The target is a bacterial RES family NAD+ phosphorylase.

Target sequence: MAGFDPISVTHAEPSALDATGYRNQARGFDPRSGEGARRFGGRFNPPRSFPVLYLCTTRSCAIAELTRQADRQSIDVAQLLPRELPKVHADLTDVIDLTDDATLAARGIAAADVVRDDHRLTRQVGEAVYEQRLQAILTPSATGVDNVLAIFPENLAGSVLETELIEVWATIQDLGT

Starting minibinder, 72 residues: MEEEFLKKIEEAKEEASKLNPDEIYDELLKILKKLFGNNKEVFKKYEKLIVLTFFGGGVDPDELDDESYNKD

Modelled complex:
Amino acid sequence: MAGFDPISVTHAEPSALDATGYRNQARGFDPRSGEGARRFGGRFNPPRSFPVLYLCTTRSCAIAELTRQADRQSIDVAQLLPRELPKVHADLTDVIDLTDDATLAARGIAAADVVRDDHRLTRQVGEAVYEQRLQAILTPSATGVDNVLAIFPENLAGSVLETELIEVWATIQDLGT
Amino acid sequence: MEEEFLKKIEEAKEEASKLNPDEIYDELLKILKKLFGNNKEVFKKYEKLIVLTFFGGGVDPDELDDESYNKD
Repeated sequence: MAGFDPISVTHAEPSALDATGYRNQARGFDPRSGEGARRFGGRFNPPRSFPVLYLCTTRSCAIAELTRQADRQSIDVAQLLPRELPKVHADLTDVIDLTDDATLAARGIAAADVVRDDHRLTRQVGEAVYEQRLQAILTPSATGVDNVLAIFPENLAGSVLETELIEVWATIQDLGT
Repeated sequence: MEEEFLKKIEEAKEEASKLNPDEIYDELLKILKKLFGNNKEVFKKYEKLIVLTFFGGGVDPDELDDESYNKD
């Protein structure tokens, strides 16, 4: 347990994944862009690093993630509106699956470490996966609602992500299930 | 104070809706610096709201770094 090496994650067998994901974003942003995360950091990437596109695997996950972000900062979620909800399709070939218990156990990773608020370990994992030119990490959402797919756009080898705007959340009522 | 801040946030949202998508990040940061740059105390008070409003989608505002606003 002690002595987990984040590089060992890149030794797991990557999986292909024909993925559909959902991103909540401010109006007008390119849904294929990871620039916000490149600048400000995220769970799997430090600030001022590399682009990461964080997608929720379901609509419910996207709502839960937005709500969690607001709650953690004691912000009224209505203040973050309006948001767009594009759907993003990705045909991925090299995905590291951190939702798979066997993968976690083989690498000495506790499931709680993947979703904890301290991102130092997960950022080391993200850096290692990105540097090995792998395409994405599939991980449980910290909200407990389904999964997040962290895509590294620079590793897609020029493949185009297909996108479709499916919802606009203008009011708090739009966030109802 | 909160009323003036909320007005500036709504101004920023309106200006952002008019931006060219190709340069939206850098142009948006210029708008935010213009609207809030003269009052750094107010900017720091509302910094997390600003980042989540405009740059959310996986961003973690708990570890904001002043250098992240630079284009570099």

The site spans helices, loops and strands, where the target's Phe29 and Phe40 lie among polar and basic residues, including Arg39, Arg48, Arg72 and Arg123. All structures and outcomes here are computed, and none has been confirmed by experiment. Each variant is compared with the working design, initially the starting sequence.

What does Ala16→Gln do, at a first-helix position with no stable target contact? The variant is predicted to bind more tightly and becomes the working design. Gln16 rests against target Arg27, so its longer reach probably helps, although second-helix contacts also shift.

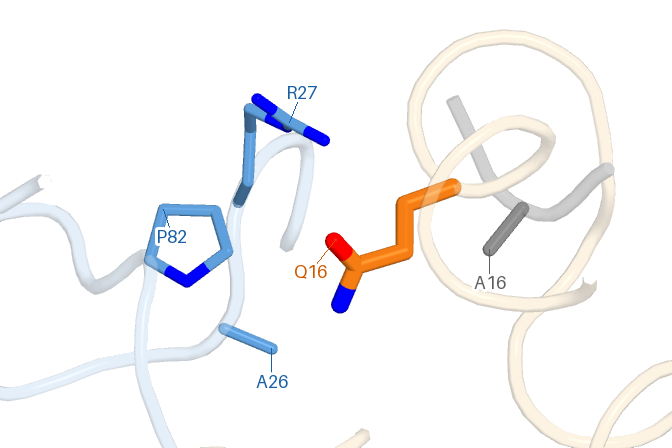
Ala16→Gln, with the old side chain gray, the new one orange, and target Ala26, Arg27 and Pro82 blue. Each close-up shows one of several predicted models, with close polar atoms joined by dashes; a bond that most other predictions lack is treated as absent in the text.

How about Asn39→Asp, in a binder loop position that makes no lasting contact? Predicted binding is about the same, and the working design stays. The aspartate also finds no partner, which may explain why its charge matters little.

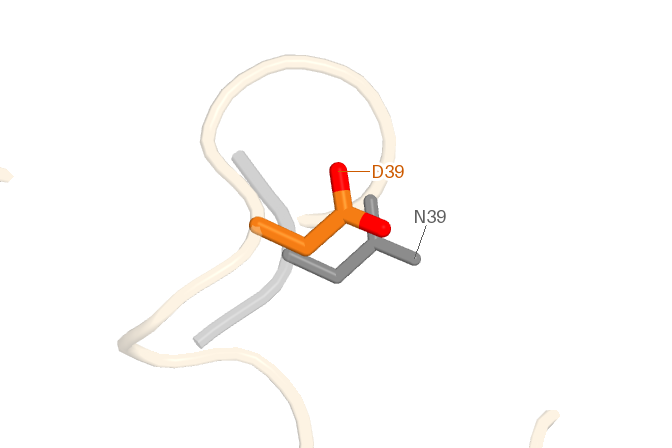
Asn39→Asp, with no target residue near enough to draw.

What follows from Phe55→Gln, where the binder's loop ring lies against target Phe29, Gly36 and Phe40? Predicted binding hardly changes, and Phe55 is retained. Glutamine keeps the Phe40 contact and a backbone hydrogen bond to target Arg83, which apparently suffice here.

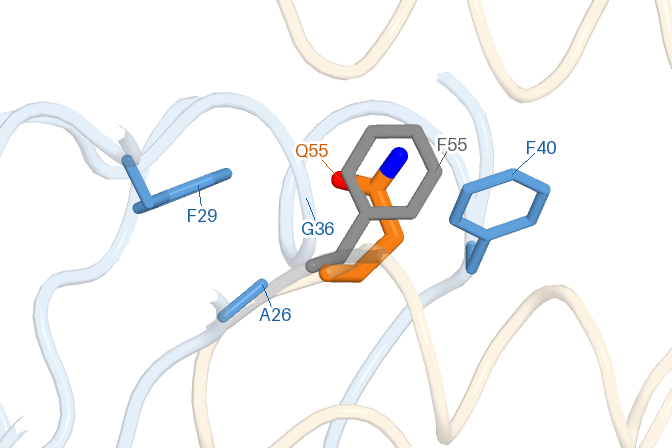
Phe55→Gln beside target Ala26, Phe29, Gly36 and Phe40.

The binder's loop residue Leu64 also touches target Phe40, so what does Leu64→Ile do? Predicted affinity is similar, and the substitution is not kept. Isoleucine reaches the same ring, suggesting that either hydrophobic shape fits.

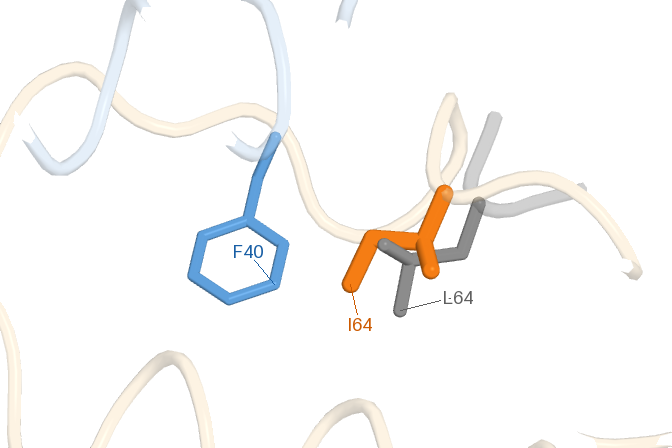
Leu64→Ile beside target Phe40.

What happens with Lys13→Asn/Phe54→Tyr/Leu64→Val? First-helix Lys13 hydrogen-bonds to the target backbone at Gln79 and Leu81, third-helix Phe54 grazes target Ala26 and Phe29, and Leu64 meets Phe40. The variant is predicted to bind far more weakly. Tyr54 settles against Phe29, but Asn13 and Val64 hold no stable contacts. Both may be too short, though their effects cannot be separated.

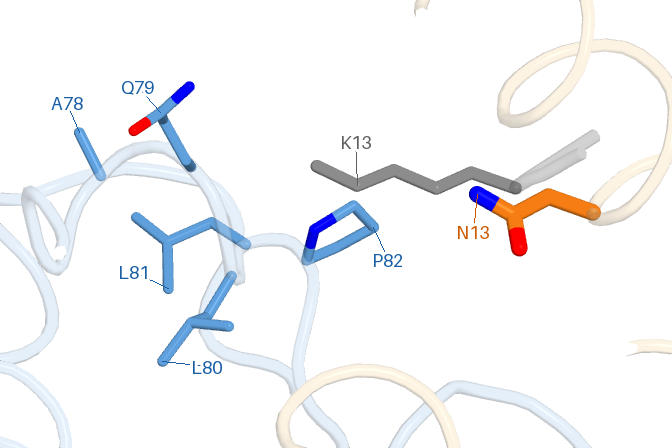
Lys13→Asn near target Ala78, Gln79, Leu80, Leu81 and Pro82.

How does Lys48→Asp/Gly58→Tyr/Glu63→Gly fare? Third-helix Lys48 skims target Gln73; in the following loop, Gly58 lightly touches target Arg43 and Tyr54, among others, and Glu63 forms a salt bridge with target Arg123. This design is predicted to bind much more weakly. Asp48 meets Gln73 and Tyr58 meets target Tyr54 and Glu65, but the Arg123 bridge disappears. Lost charge pairing or a distorted loop could be responsible.

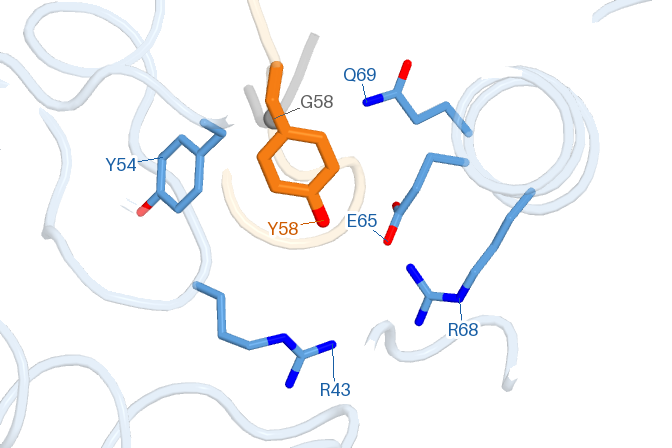
Gly58→Tyr among target Arg43, Tyr54, Glu65, Arg68 and Gln69.

What about Asp26→Glu/Gly56→Ala/Ser68→Phe? Second-helix Asp26 pairs with target Arg39, loop residue Gly56 brushes the target loop around Gln25, and Ser68 now has no stable contact. The combination is predicted to bind more tightly, and all three substitutions enter the working design. Glu26 keeps the salt bridge, Phe68 stays unengaged, and Ala56 nestles against target Arg23, Gln25 and Phe29. The added methyl is a plausible contributor, but it is not tested alone.

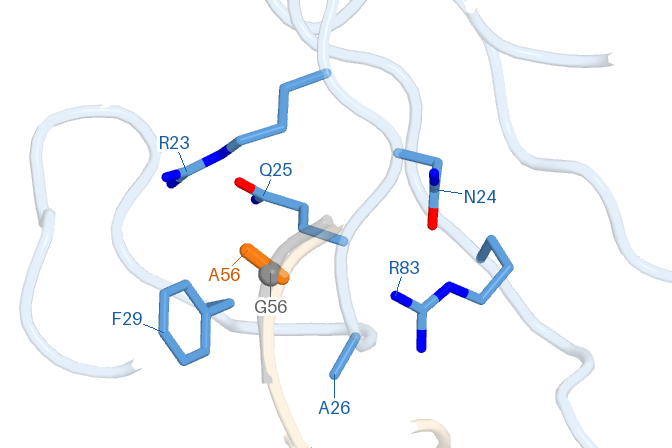
Gly56→Ala among target Arg23, Asn24, Gln25, Ala26, Phe29 and Arg83.

What comes of Glu63→Asp, which shortens the partner of target Arg123? Predicted binding is essentially level, so Glu63 stays. Aspartate makes the same salt bridge, suggesting that either length serves.

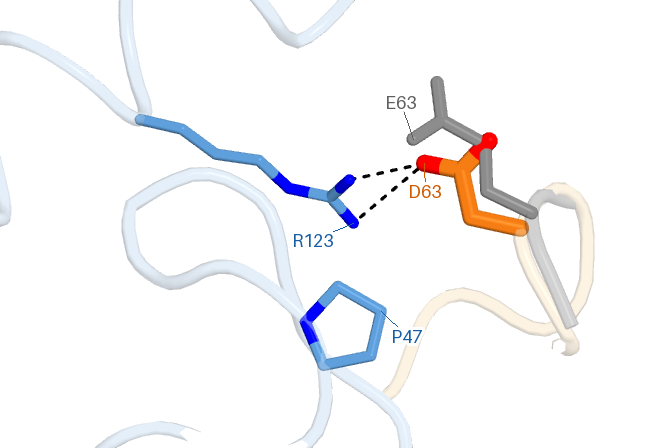
Glu63→Asp near target Pro47 and Arg123.

Where does Ile31→Glu/Phe55→Gln/Ala56→Gly lead? Second-helix Ile31 has no lasting target contact, while Phe55 and Ala56 both lean on target Phe29. The variant is predicted to bind far more weakly. Glu31 finds no partner, Gln55 loses Phe29, and Gly56 makes only glancing contact. Since Phe55→Gln was tolerated alongside Gly56 earlier, the cost may come from removing the methyl, disturbing the binder's fold with Glu31, or the combination.

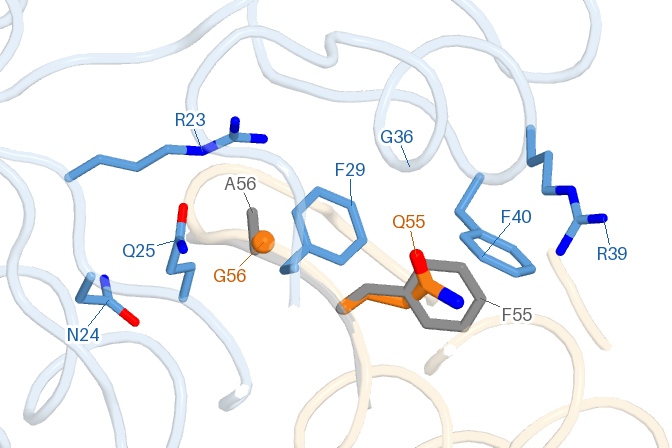
Phe55→Gln/Ala56→Gly with target residues including Arg23, Gln25, Phe29 and Phe40.

What would you expect of Leu6→Gln/Tyr25→Trp/Asp60→Pro? First-helix Leu6 grazes target Gln79, second-helix Tyr25 lies against target Arg39 and Phe40, and loop residue Asp60 hydrogen-bonds to target His119 and, backbone to backbone, Gly41. The result is predicted to bind much more weakly. Gln6 and Trp25 keep the old contacts, but Pro60 shifts to target Gln69. Proline lacks both a backbone NH and a carboxylate, which may unseat the loop.

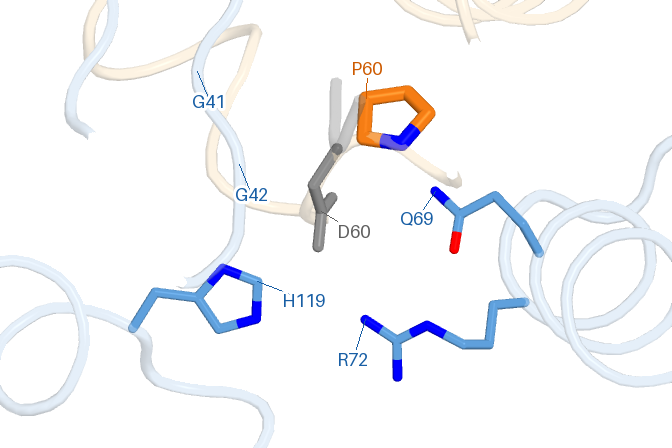
Asp60→Pro among target Gly41, Gly42, Gln69, Arg72 and His119.

And Asp22→Phe/Gly57→Val/Val59→Asp? Second-helix Asp22 pairs with target Arg39; in the loop, Gly57 shares a backbone hydrogen bond with target Asn24, and Val59 sits against target Gly36 and Phe40. This variant is predicted to bind more weakly. Phe22 contacts target Glu35 and Arg39, Val57 loses Asn24, and Asp59 forms salt bridges with target Arg43 and Arg68. Binder Asp60 lets go of Gly41 and His119, so the new bridges apparently fail to repay the rearrangement.

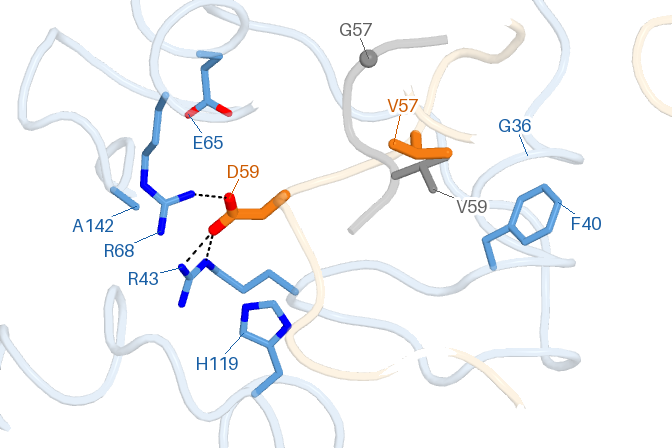
Gly57→Val/Val59→Asp, with the old binder overlaid on the new pose, near target residues including Gly36, Phe40, Arg43 and Arg68.

How does Gln16→Ala/Glu26→Asp/Val59→Ile compare? The outgoing residues contact target Arg27, Arg39, and Gly36 with Phe40, respectively. The design is predicted to bind far more weakly. Ala16 scarcely reaches Arg27, Asp26 keeps its bridge, and Ile59 trades Phe40 for target Ala37. Undoing the earlier gain at binder position 16 probably contributes, as may lost loop contacts with target Ala26, Gln73 and Arg123.

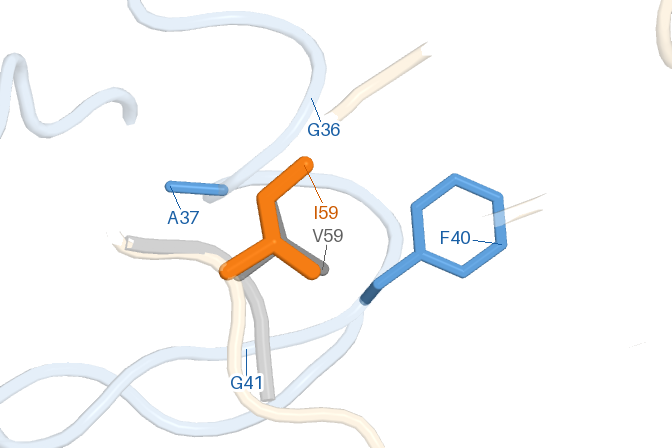
Val59→Ile beside target Gly36, Ala37, Phe40 and Gly41.

What results from Lys13→Asn/Asp60→Phe/Pro61→Tyr? Lys13 bonds to the target backbone, Asp60 holds target Gly41 and His119, and neighbouring Pro61 rests on target Gln69 and Gln73. The variant is predicted to bind much more weakly. It cannot be placed reliably on the target, so no new contacts are available to explain the result.

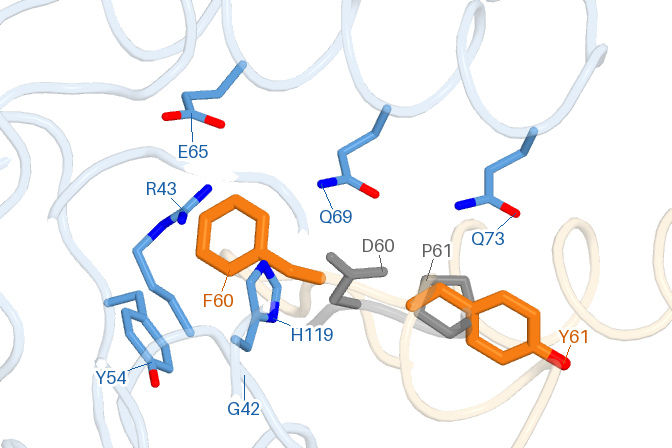
Asp60→Phe/Pro61→Tyr with target residues including Gly42, Gln69, Gln73 and His119.

What is the effect of Val51→Ala/Phe55→Ile/Leu64→Gln, when third-helix Val51 and both loop residues touch target Phe40? This combination is predicted to bind far more weakly. Ala51 and Ile55 still reach Phe40, but Gln64 does not, and Ile55 lacks the former backbone hydrogen bonds to target Ala26 and Arg83. Reduced hydrophobic cover and a shifted backbone are plausible causes.

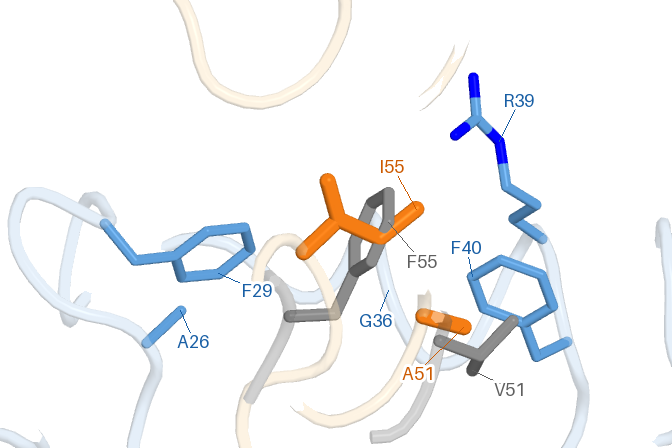
Val51→Ala/Phe55→Ile near target Ala26, Phe29, Gly36, Arg39 and Phe40.

How does Leu6→Arg/Gln16→Met/Glu63→His turn out? Leu6 skims target Gln79, Gln16 meets target Arg27, and Glu63 pairs with target Arg123. The variant is predicted to bind much more weakly. Arg6 remains peripheral, Met16 loses Arg27, and His63 hydrogen-bonds to Arg123 without a salt bridge. Either loss could matter, but neither is isolated.

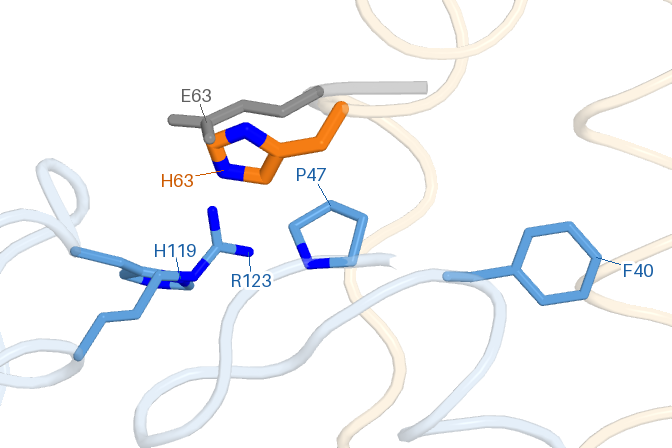
Glu63→His near target Phe40, Pro47, His119 and Arg123.

The best design overall carries Ala16→Gln/Asp26→Glu/Gly56→Ala/Ser68→Phe. It is predicted to bind far more tightly than the start, with a confidently modelled interface.

Final sequence: MEEEFLKKIEEAKEEQSKLNPDEIYEELLKILKKLFGNNKEVFKKYEKLIVLTFFAGGVDPDELDDEFYNKD

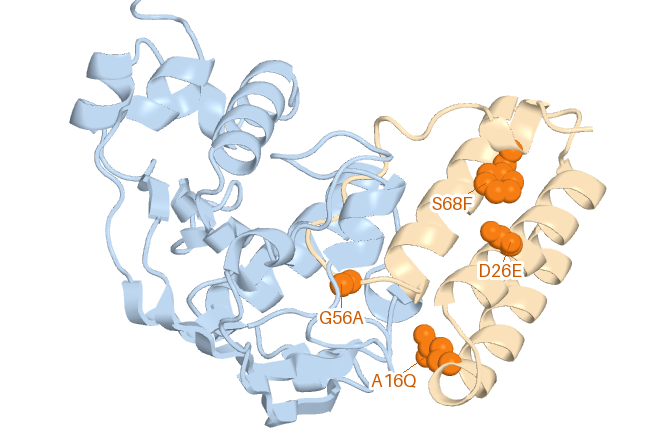
The final complex, with the target pale blue, the binder pale orange, and side chains that differ from the start as orange spheres.

The predictions favor a binder whose first helix offers long polar side chains: lysine at 13 for the target backbone, and glutamine at 16 for target Arg27, the only gain traced to a single substitution. Binder Tyr25, Val51, Phe55, Val59 and Leu64 surround target Phe40 with largely hydrophobic surface, while acids at binder positions 22, 26, 62, 63 and 65 pair with the site's arginines. The binder's loop lies close against the target, with a small alanine at 56, glycines at 57 and 58, and a hydrogen-bonding aspartate at 60.

Taken singly, glutamine at binder position 55, aspartate at 63 and isoleucine at 64 appear tolerated. The predictions argue against shortening Lys13, removing the charge at 63, adding bulk across 57 to 61, placing proline at 60, or making 64 smaller or polar, though each of these cautions rests on variants with several substitutions.